Scientist: Our target is a bacterial HTH arsR-type domain-containing protein, possibly just one domain of it, and our binder is a nanobody.

The target sequence is: MTMVAGPPWDGLDKIIHVRARLGIVASLAARGAMSFGDLKETLEMSDGNLSVHVRTLEEAGYLEVTKEFVRRRPRTTMRLTTRGEQAFRDYVDCLESIVSPNNKR

The starting nanobody is: QVQLQESGGGLVQAGGSLRLSCAASGNISDDDILGWYRQAPGKERELVASIFDGVLKIYADSVKGRFTISRDNAKNTVYLQMNSLKPEDTAVYYCAAIDLGPPGGKSFFSGGYVYWGQGTQVTVSS

Structure prediction before any mutation:
Amino acid sequence: MTMVAGPPWDGLDKIIHVRARLGIVASLAARGAMSFGDLKETLEMSDGNLSVHVRTLEEAGYLEVTKEFVRRRPRTTMRLTTRGEQAFRDYVDCLESIVSPNNKR
Amino acid sequence: QVQLQESGGGLVQAGGSLRLSCAASGNISDDDILGWYRQAPGKERELVASIFDGVLKIYADSVKGRFTISRDNAKNTVYLQMNSLKPEDTAVYYCAAIDLGPPGGKSFFSGGYVYWGQGTQVTVSS
Repeated sequence: MTMVAGPPWDGLDKIIHVRARLGIVASLAARGAMSFGDLKETLEMSDGNLSVHVRTLEEAGYLEVTKEFVRRRPRTTMRLTTRGEQAFRDYVDCLESIVSPNNKR
Repeated sequence: QVQLQESGGGLVQAGGSLRLSCAASGNISDDDILGWYRQAPGKERELVASIFDGVLKIYADSVKGRFTISRDNAKNTVYLQMNSLKPEDTAVYYCAAIDLGPPGGKSFFSGGYVYWGQGTQVTVSS
């Protein structure tokens, strides 16, 4: 049977379940803190597109933006908050149950 | 609608490698989850690997470290690189697309659809 009964995707975090924002969150989860420039290059996004999605994640409490100096240069750094890390783990768990319902245990 | 065509199966010695390809056509979206499943004789079909937008990859425990899923968006093709093959990997391998519907859509079914390819046989001899 290939039809899925019920709405298992109701558990997918709508803030994370957008291509650009999933990319941002997954990159930060894998690498820790990243500069705006490194994140832009990694995801191949425009400045404006990245800025909009970073703001959305910041407003949700999923990431934080910090200004620091690295070798006397200012740089803007992004990192997942504890809430963002948990939201991403929950998102991945939901995806796993969608793609592998027999592995729910 | 999505149509899926697998290729790359065959007979290989244990320890060897194969690369499966799945060409997807039709209305495939970056939001669709693409994956490989397998079914050995007398067993249920099981997940091998899935990929969402090239960023999030999920693997069955039995294949972690040996298999790699990837997607070429320009060709609408998903690949499964299978290394260090074991006789236990012998199965029919199916490409699947899970259609969750458009993001933020207004009139979806809340249940999704799974589209399947015809399957490709992988046989690993000792």

Which site are we looking at?

Colleague: A largely hydrophobic helical surface and its neighbouring loops. All structures and binding effects here are computed, not measured. Numbering runs sequentially along each chain, without an antibody scheme. Each mutant is compared with the parent sequence, the best design so far.

Scientist: The start has no reliable pose, so no contacts can be assigned. I33T in CDR1 with I58N in CDR2 would impair recognition of the target. True?

Colleague: True, recognition is predicted to suffer. This mutant can't be placed reliably either, so contacts offer no explanation.

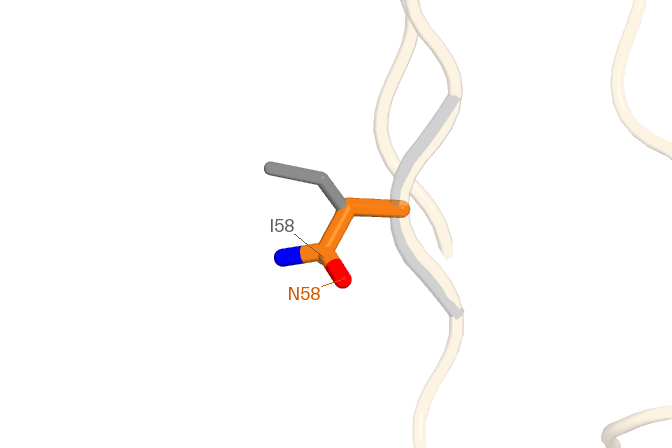
I58N, with the old binder overlaid on the new pose, the old side chain gray and the new orange; target residues, otherwise blue, are too distant to appear. The close-ups each come from a single predicted structure, whose polar contacts are dashed; the text follows the consensus of the predictions, so the two can differ.

Scientist: What happens to binding if we go with I33Y plus G112L in CDR3?

Colleague: Predicted binding gets weaker. There is still no dependable pose to tell us why.

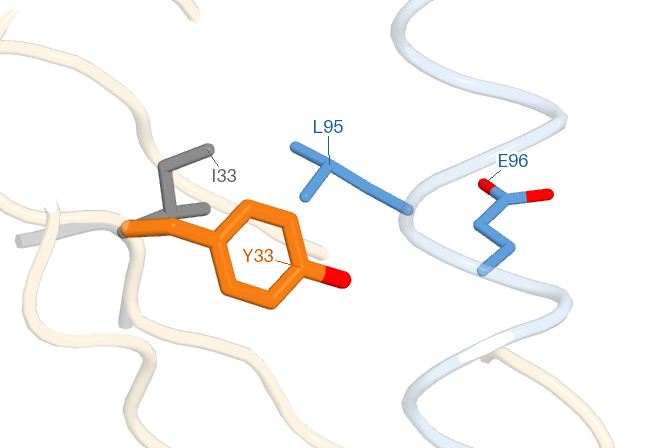
I33Y near target Leu95 and Glu96, with the old binder overlaid on the new pose.

Scientist: What verdict would you give F52V, in CDR2, for binding the target?

Colleague: Favourable; predicted binding goes up, and this becomes the parent sequence. A credible pose emerges, with binder Val52 against target Leu22 and Leu95. A compact hydrophobic side chain probably fits these leucines better than a bulky ring.

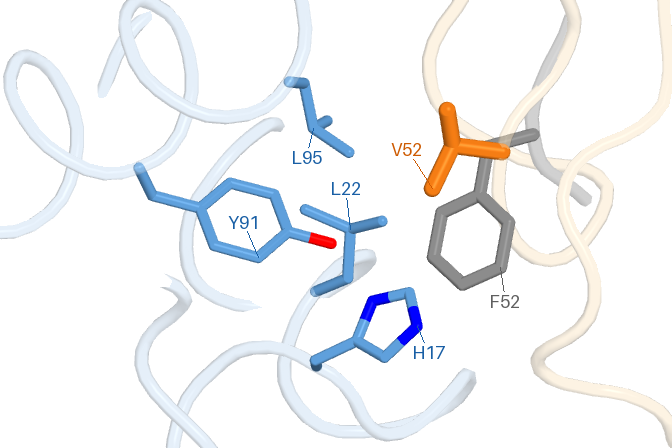
F52V among target His17, Leu22, Tyr91 and Leu95.

Scientist: In CDR2, Asp53 hydrogen-bonds to target His17 and Arg19 and lies against Arg19 and Leu22. Binder Leu56 grazes target Leu22, Phe88, Tyr91, Val92 and Leu95, while CDR3's Tyr113 brushes the target's N-terminus. Evaluate D53R, L56G and Y113F together: better binder, worse binder, or equivalent?

Colleague: A far worse binder in the prediction, with no reliable pose. Arginine might be repelled by target Arg19, and glycine might loosen CDR2, but their effects can't be separated.

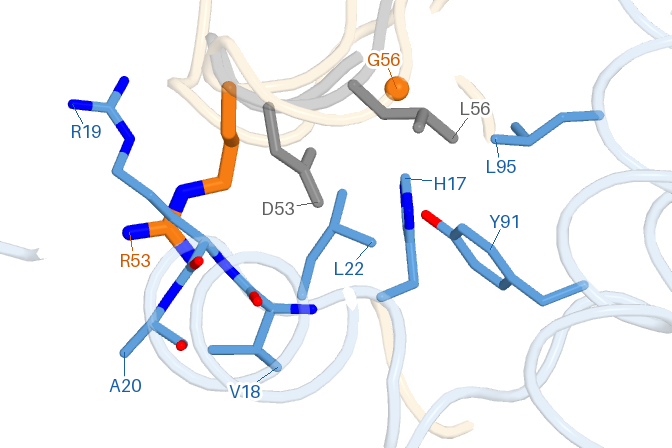
D53R and L56G overlaid on the earlier pose, near target His17, Arg19, Leu22 and Tyr91.

Scientist: In CDR3, Phe109 rests on target Trp9 and Lys14, and binder Val114 skims target Met1 and Thr2. Is F109Y with V114D expected to increase affinity?

Colleague: No; a large decrease is expected, and the pose becomes uncertain. Replacing a hydrophobic valine with a charge may be costly, though this pair doesn't isolate that.

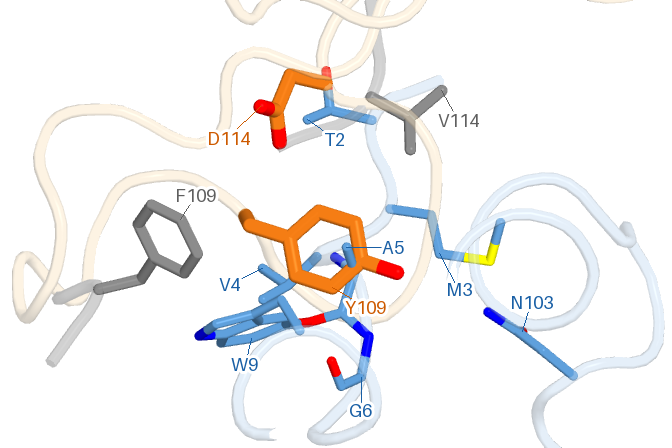
F109Y and V114D overlaid on the earlier pose, near target Thr2, Val4, Trp9 and Asn103.

Scientist: CDR1's Asp31 sits against target His17 and makes a backbone hydrogen bond to it. Binder Leu56 has its light hydrophobic contacts. Describe the binding consequence of D31Y with L56G.

Colleague: Decline, and a large predicted one. No trustworthy pose remains. Both mutants containing L56G fare badly, which casts suspicion on the flexible glycine without proving it responsible.

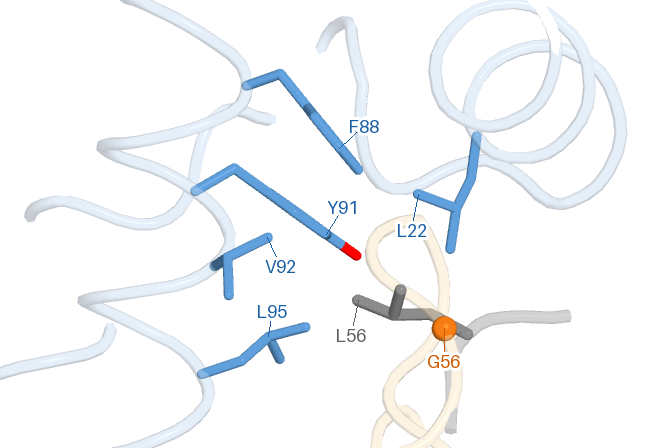
L56G overlaid on the earlier pose, near target Leu22, Phe88, Tyr91, Val92 and Leu95.

Scientist: Binder Asp31 meets target His17, CDR3's Ile98 meets the target's own Ile98 and Val99, and binder Leu100 meets target Trp9. D31S, I98K and L100H would impair recognition. True?

Colleague: True, severely so in the prediction, and the binder can't be placed with confidence. Putting charged or polar groups against hydrophobic partners is a plausible cause, although D31S may contribute.

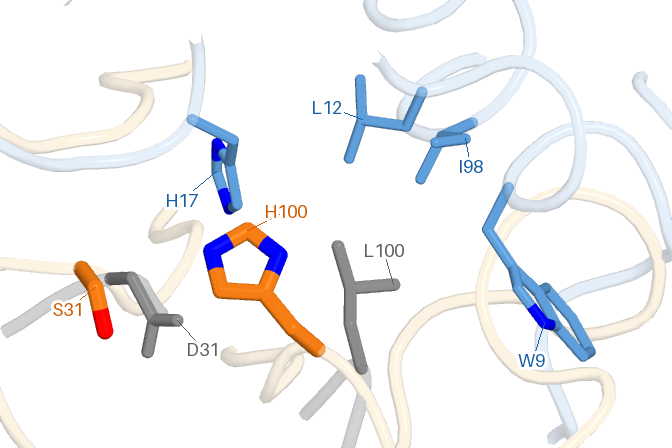
L100H and D31S overlaid on the earlier pose, near target Trp9, Leu12, His17 and Ile98.

Scientist: Binder Asp53 engages target His17, Arg19 and Leu22. Binder Val55 leans on that same leucine, and Tyr113 brushes the target's N-terminus. What happens if we go with D53S, V55G and Y113I?

Colleague: Modelled binding gets weaker. Binder Ser53 only grazes target Arg19, and Gly55 and Ile113 make no lasting contact. The pose shifts, bringing binder Leu56 onto target Tyr91 and binder Leu100 onto target Leu12 and Ile98. Those gains apparently don't repay the losses.

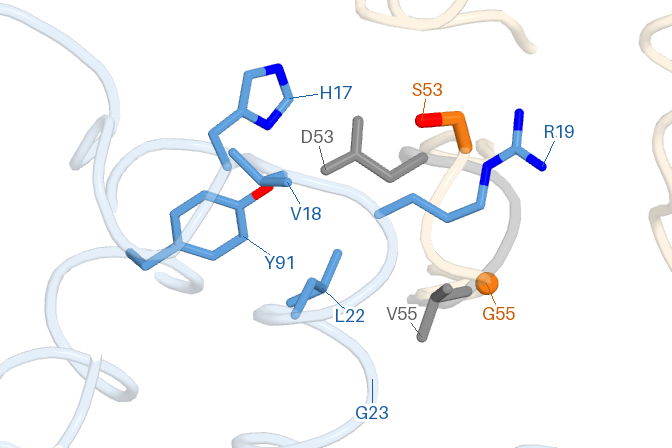
D53S and V55G near target His17, Arg19 and Leu22.

Scientist: In CDR3, Gly101 has no stable contact, Phe108 just reaches target Lys14, and binder Phe109 rests on target Trp9 and Lys14. What verdict would you give G101I, F108Y and F109Y?

Colleague: Favourable; computed binding goes up, and all three enter the parent sequence. Binder Ile101 meets target Met3, and binder Tyr108 meets target Asp10 and Gly11. Binder Tyr109 lies against target Leu12, Lys14 and His17, with a backbone-to-backbone hydrogen bond to Leu12. Target His17 and Leu12 gain other packing too, although binder Ile98 loses its contacts. The loop seems better seated, but no single mutation can take the credit.

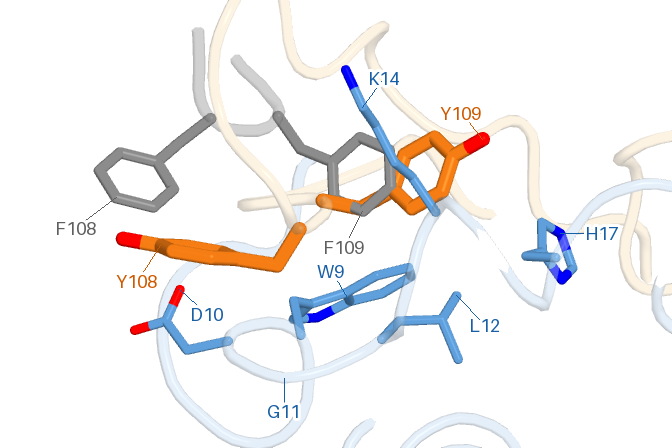
F109Y and F108Y near target Trp9, Asp10, Gly11, Leu12, Lys14 and His17.

Scientist: Binder Ser107 pairs its backbone with that of target Lys14, as binder Tyr109 does with target Leu12. Evaluate S107P with Y109R: better, worse, or equivalent?

Colleague: A worse binder, as modelled. Neither new residue holds a contact, though binder Val52 and Ile98 regain some packing. Proline lacks a backbone NH and arginine lacks the aromatic ring, so either could unseat this stretch.

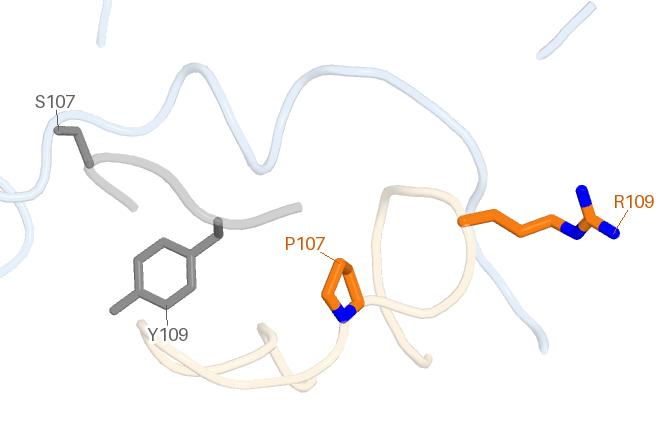
Y109R and S107P, with the old binder overlaid on the new pose and no target residue near enough to draw.

Scientist: Binder Ile58 contacts target Leu95. In CDR3, Gly105 has no regular partner, and Ser110 shares a backbone hydrogen bond with target Gly6. Are I58V, G105L and S110R expected to increase affinity?

Colleague: No; a decrease is expected. Binder Val58 only skims target Leu95 and Glu96, binder Leu105 finds no steady partner, and Arg110 brushes target Gly6 through Trp9 without that bond. Contacts with target His17 and Lys14 also thin out. Looser packing and lost backbone bonds may both matter.

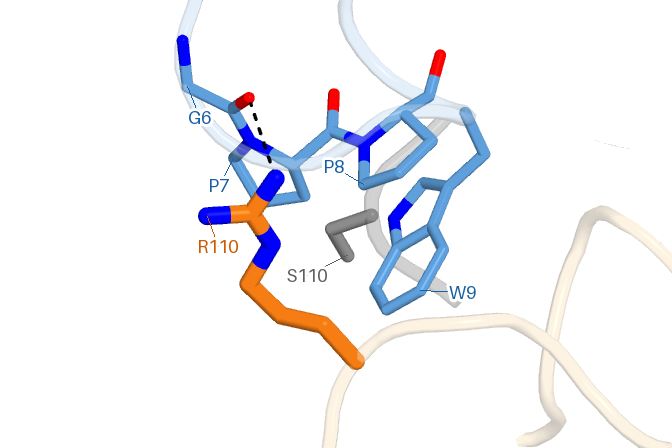
S110R near target Gly6, Pro7, Pro8 and Trp9, with the old binder overlaid on the new pose.

Scientist: Binder Val52 sits on target Leu95. Binder Val114 now touches target Lys104 and pairs its backbone with target Thr2. What is the consequence of V52T with V114D?

Colleague: Decline, predicted to be steep, leaving no convincing pose. Both mutations make a hydrophobic position polar, but V114D draws suspicion because it again accompanies a lost pose.

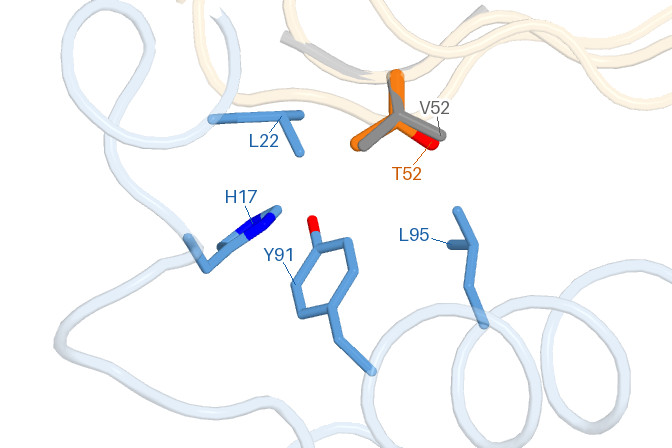
V52T near target His17, Leu22, Tyr91 and Leu95.

Scientist: Binder Asp53 still engages target His17, Arg19 and Leu22, and binder Ser107 bonds to target Lys14's backbone. D53S with S107D would impair recognition. True?

Colleague: Not true; predicted recognition improves, and both join the parent sequence. Binder Ser53 keeps the backbone bond and packing with target Arg19, and binder Asp107 keeps the bond to target Lys14. The two Ile98 residues meet again, while binder Leu100 loses target Leu12 and binder Ser110 loses its bond. A negative charge near the lysine might help, but no salt bridge appears, and the contacts don't clearly explain the gain.

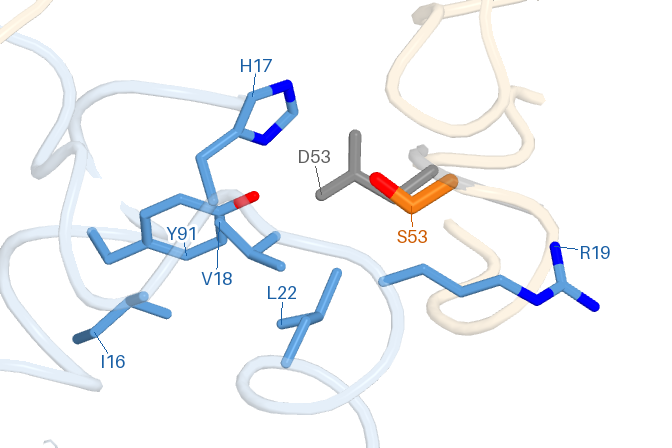
D53S near target His17, Arg19 and Leu22.

Scientist: Binder Ile33 nestles against target His17 and Leu95, while CDR3's Gly111 grazes target Trp9. What happens if we go with I33Y and G111I?

Colleague: Binding is predicted to weaken. Binder Tyr33 keeps only target Leu95, and binder Ile111 reaches target Cys94 and Ile98. The pose shifts, adding some packing but costing binder Asp31 and Tyr37 their hydrogen bonds. The extra bulk may push the binder out of register.

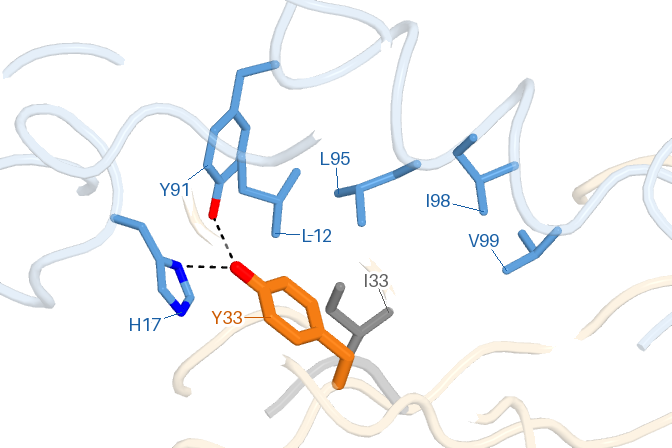
I33Y near target His17, Tyr91, Leu95 and Ile98.

Scientist: CDR2's Gly54 lightly touches target Arg19. What verdict would you give G54A?

Colleague: Neutral; predicted binding is about flat, so the parent sequence stays. Alanine touches just as lightly, suggesting there is room for a methyl group. Binder Asp30 gains a salt bridge to target Arg19, without evident benefit.

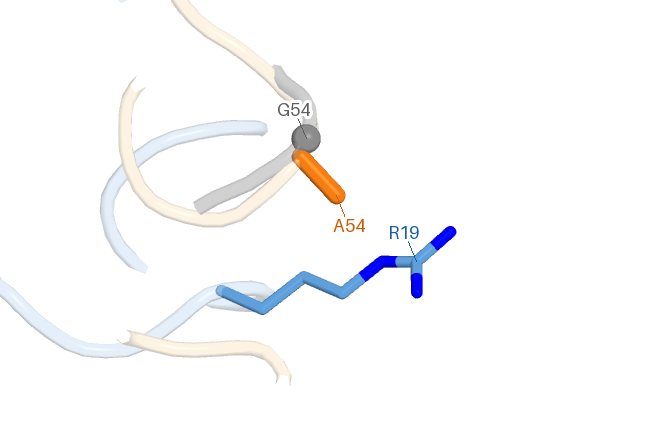
G54A beside target Arg19.

Scientist: Binder Gly112 skims target Val4 and Ala5. Evaluate G112V: better, worse, or equivalent?

Colleague: A worse binder, by prediction. Yet Val112 gains packing with target Val4 and Trp9, plus a backbone bond to that valine. The contacts don't account for the result.

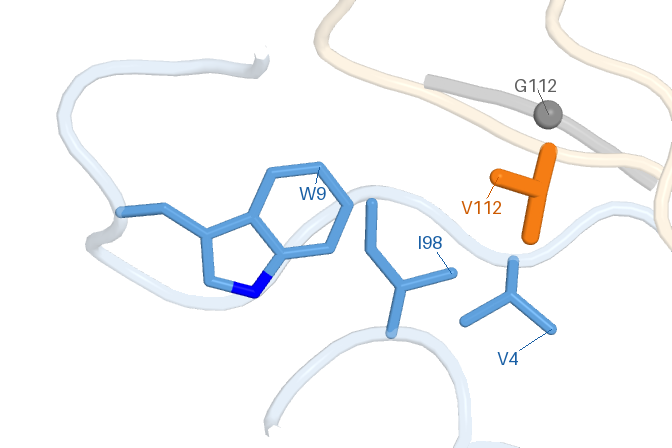
G112V near target Val4, Trp9 and Ile98.

Scientist: Binder Val114 rests against target Lys104. Is V114D alone expected to increase affinity?

Colleague: No; a decrease is expected. Asp114 keeps that contact and adds a salt bridge. However, binder Asp107 and Tyr109 lose their backbone bonds, and binder Leu100 leaves target His17. The charge pair seems to come at the expense of CDR3's seating, consistent with the poor showing of both earlier V114D mutants.

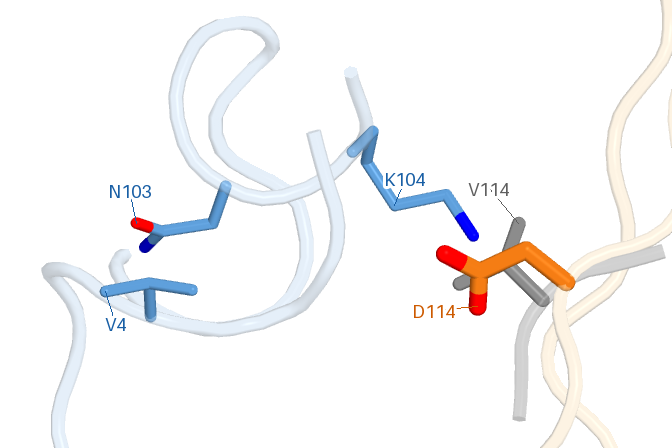
V114D near target Val4, Asn103 and Lys104.

Scientist: Binder Val52 contacts target Leu22 and Leu95, and binder Gly112 skims target Val4 and Ala5. What is the binding consequence of V52T with G112V?

Colleague: None, or nearly none, in the prediction, so neither is kept. Thr52, shaped much like valine, holds both leucines, while binder Val112 only brushes target Met3 and Ile98. Binder Leu56, Leu100 and Tyr108 gain packing. Since G112V alone is unfavourable, threonine appears to compensate in this setting.

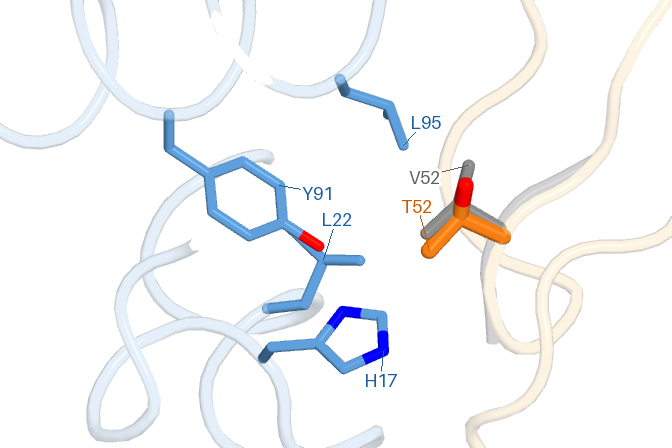
V52T among target His17, Leu22, Tyr91 and Leu95.

Scientist: Which design is best overall?

Colleague: The one carrying F52V, D53S, G101I, S107D, F108Y and F109Y. It is predicted to bind far better than the start, with moderate confidence in its interface.

Its sequence is: QVQLQESGGGLVQAGGSLRLSCAASGNISDDDILGWYRQAPGKERELVASIVSGVLKIYADSVKGRFTISRDNAKNTVYLQMNSLKPEDTAVYYCAAIDLIPPGGKDYYSGGYVYWGQGTQVTVSS

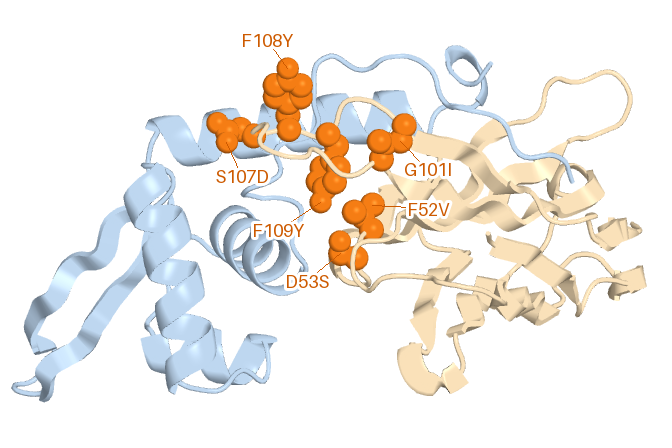
The whole final complex, with the target pale blue, the binder pale orange and side chains that differ from the start as orange spheres.

Scientist: So what does this target want from a binder?

Colleague: On the helices, the predictions favour compact side chains: valine or possibly threonine at binder position 52, with Ile33 and Val55, covering target Leu22 and Leu95. Binder Asp31 and Ser53 supply hydrogen bonds around target His17 and Arg19. Further along, binder Ile98 meets target Ile98, framework Tyr37 holds target Val99 and Pro101, and binder Val114 and Trp116 rest against target Lys104.

Along the target's loop from Trp9 to His17, they favour hydrophobic binder Leu100, aromatic rings at 108 and 109, and intact backbone bonds from 106, 107 and 109.

They disfavour binder Phe52, Asp114 and, on its own, Val112. Combined mutations also argue, less firmly, against tyrosine at 33, glycine at 55 or 56, proline at 107 and positive charges at 53, 98, 109 or 110. An added contact or salt bridge is no guarantee of better predicted binding, especially when existing backbone bonds are lost.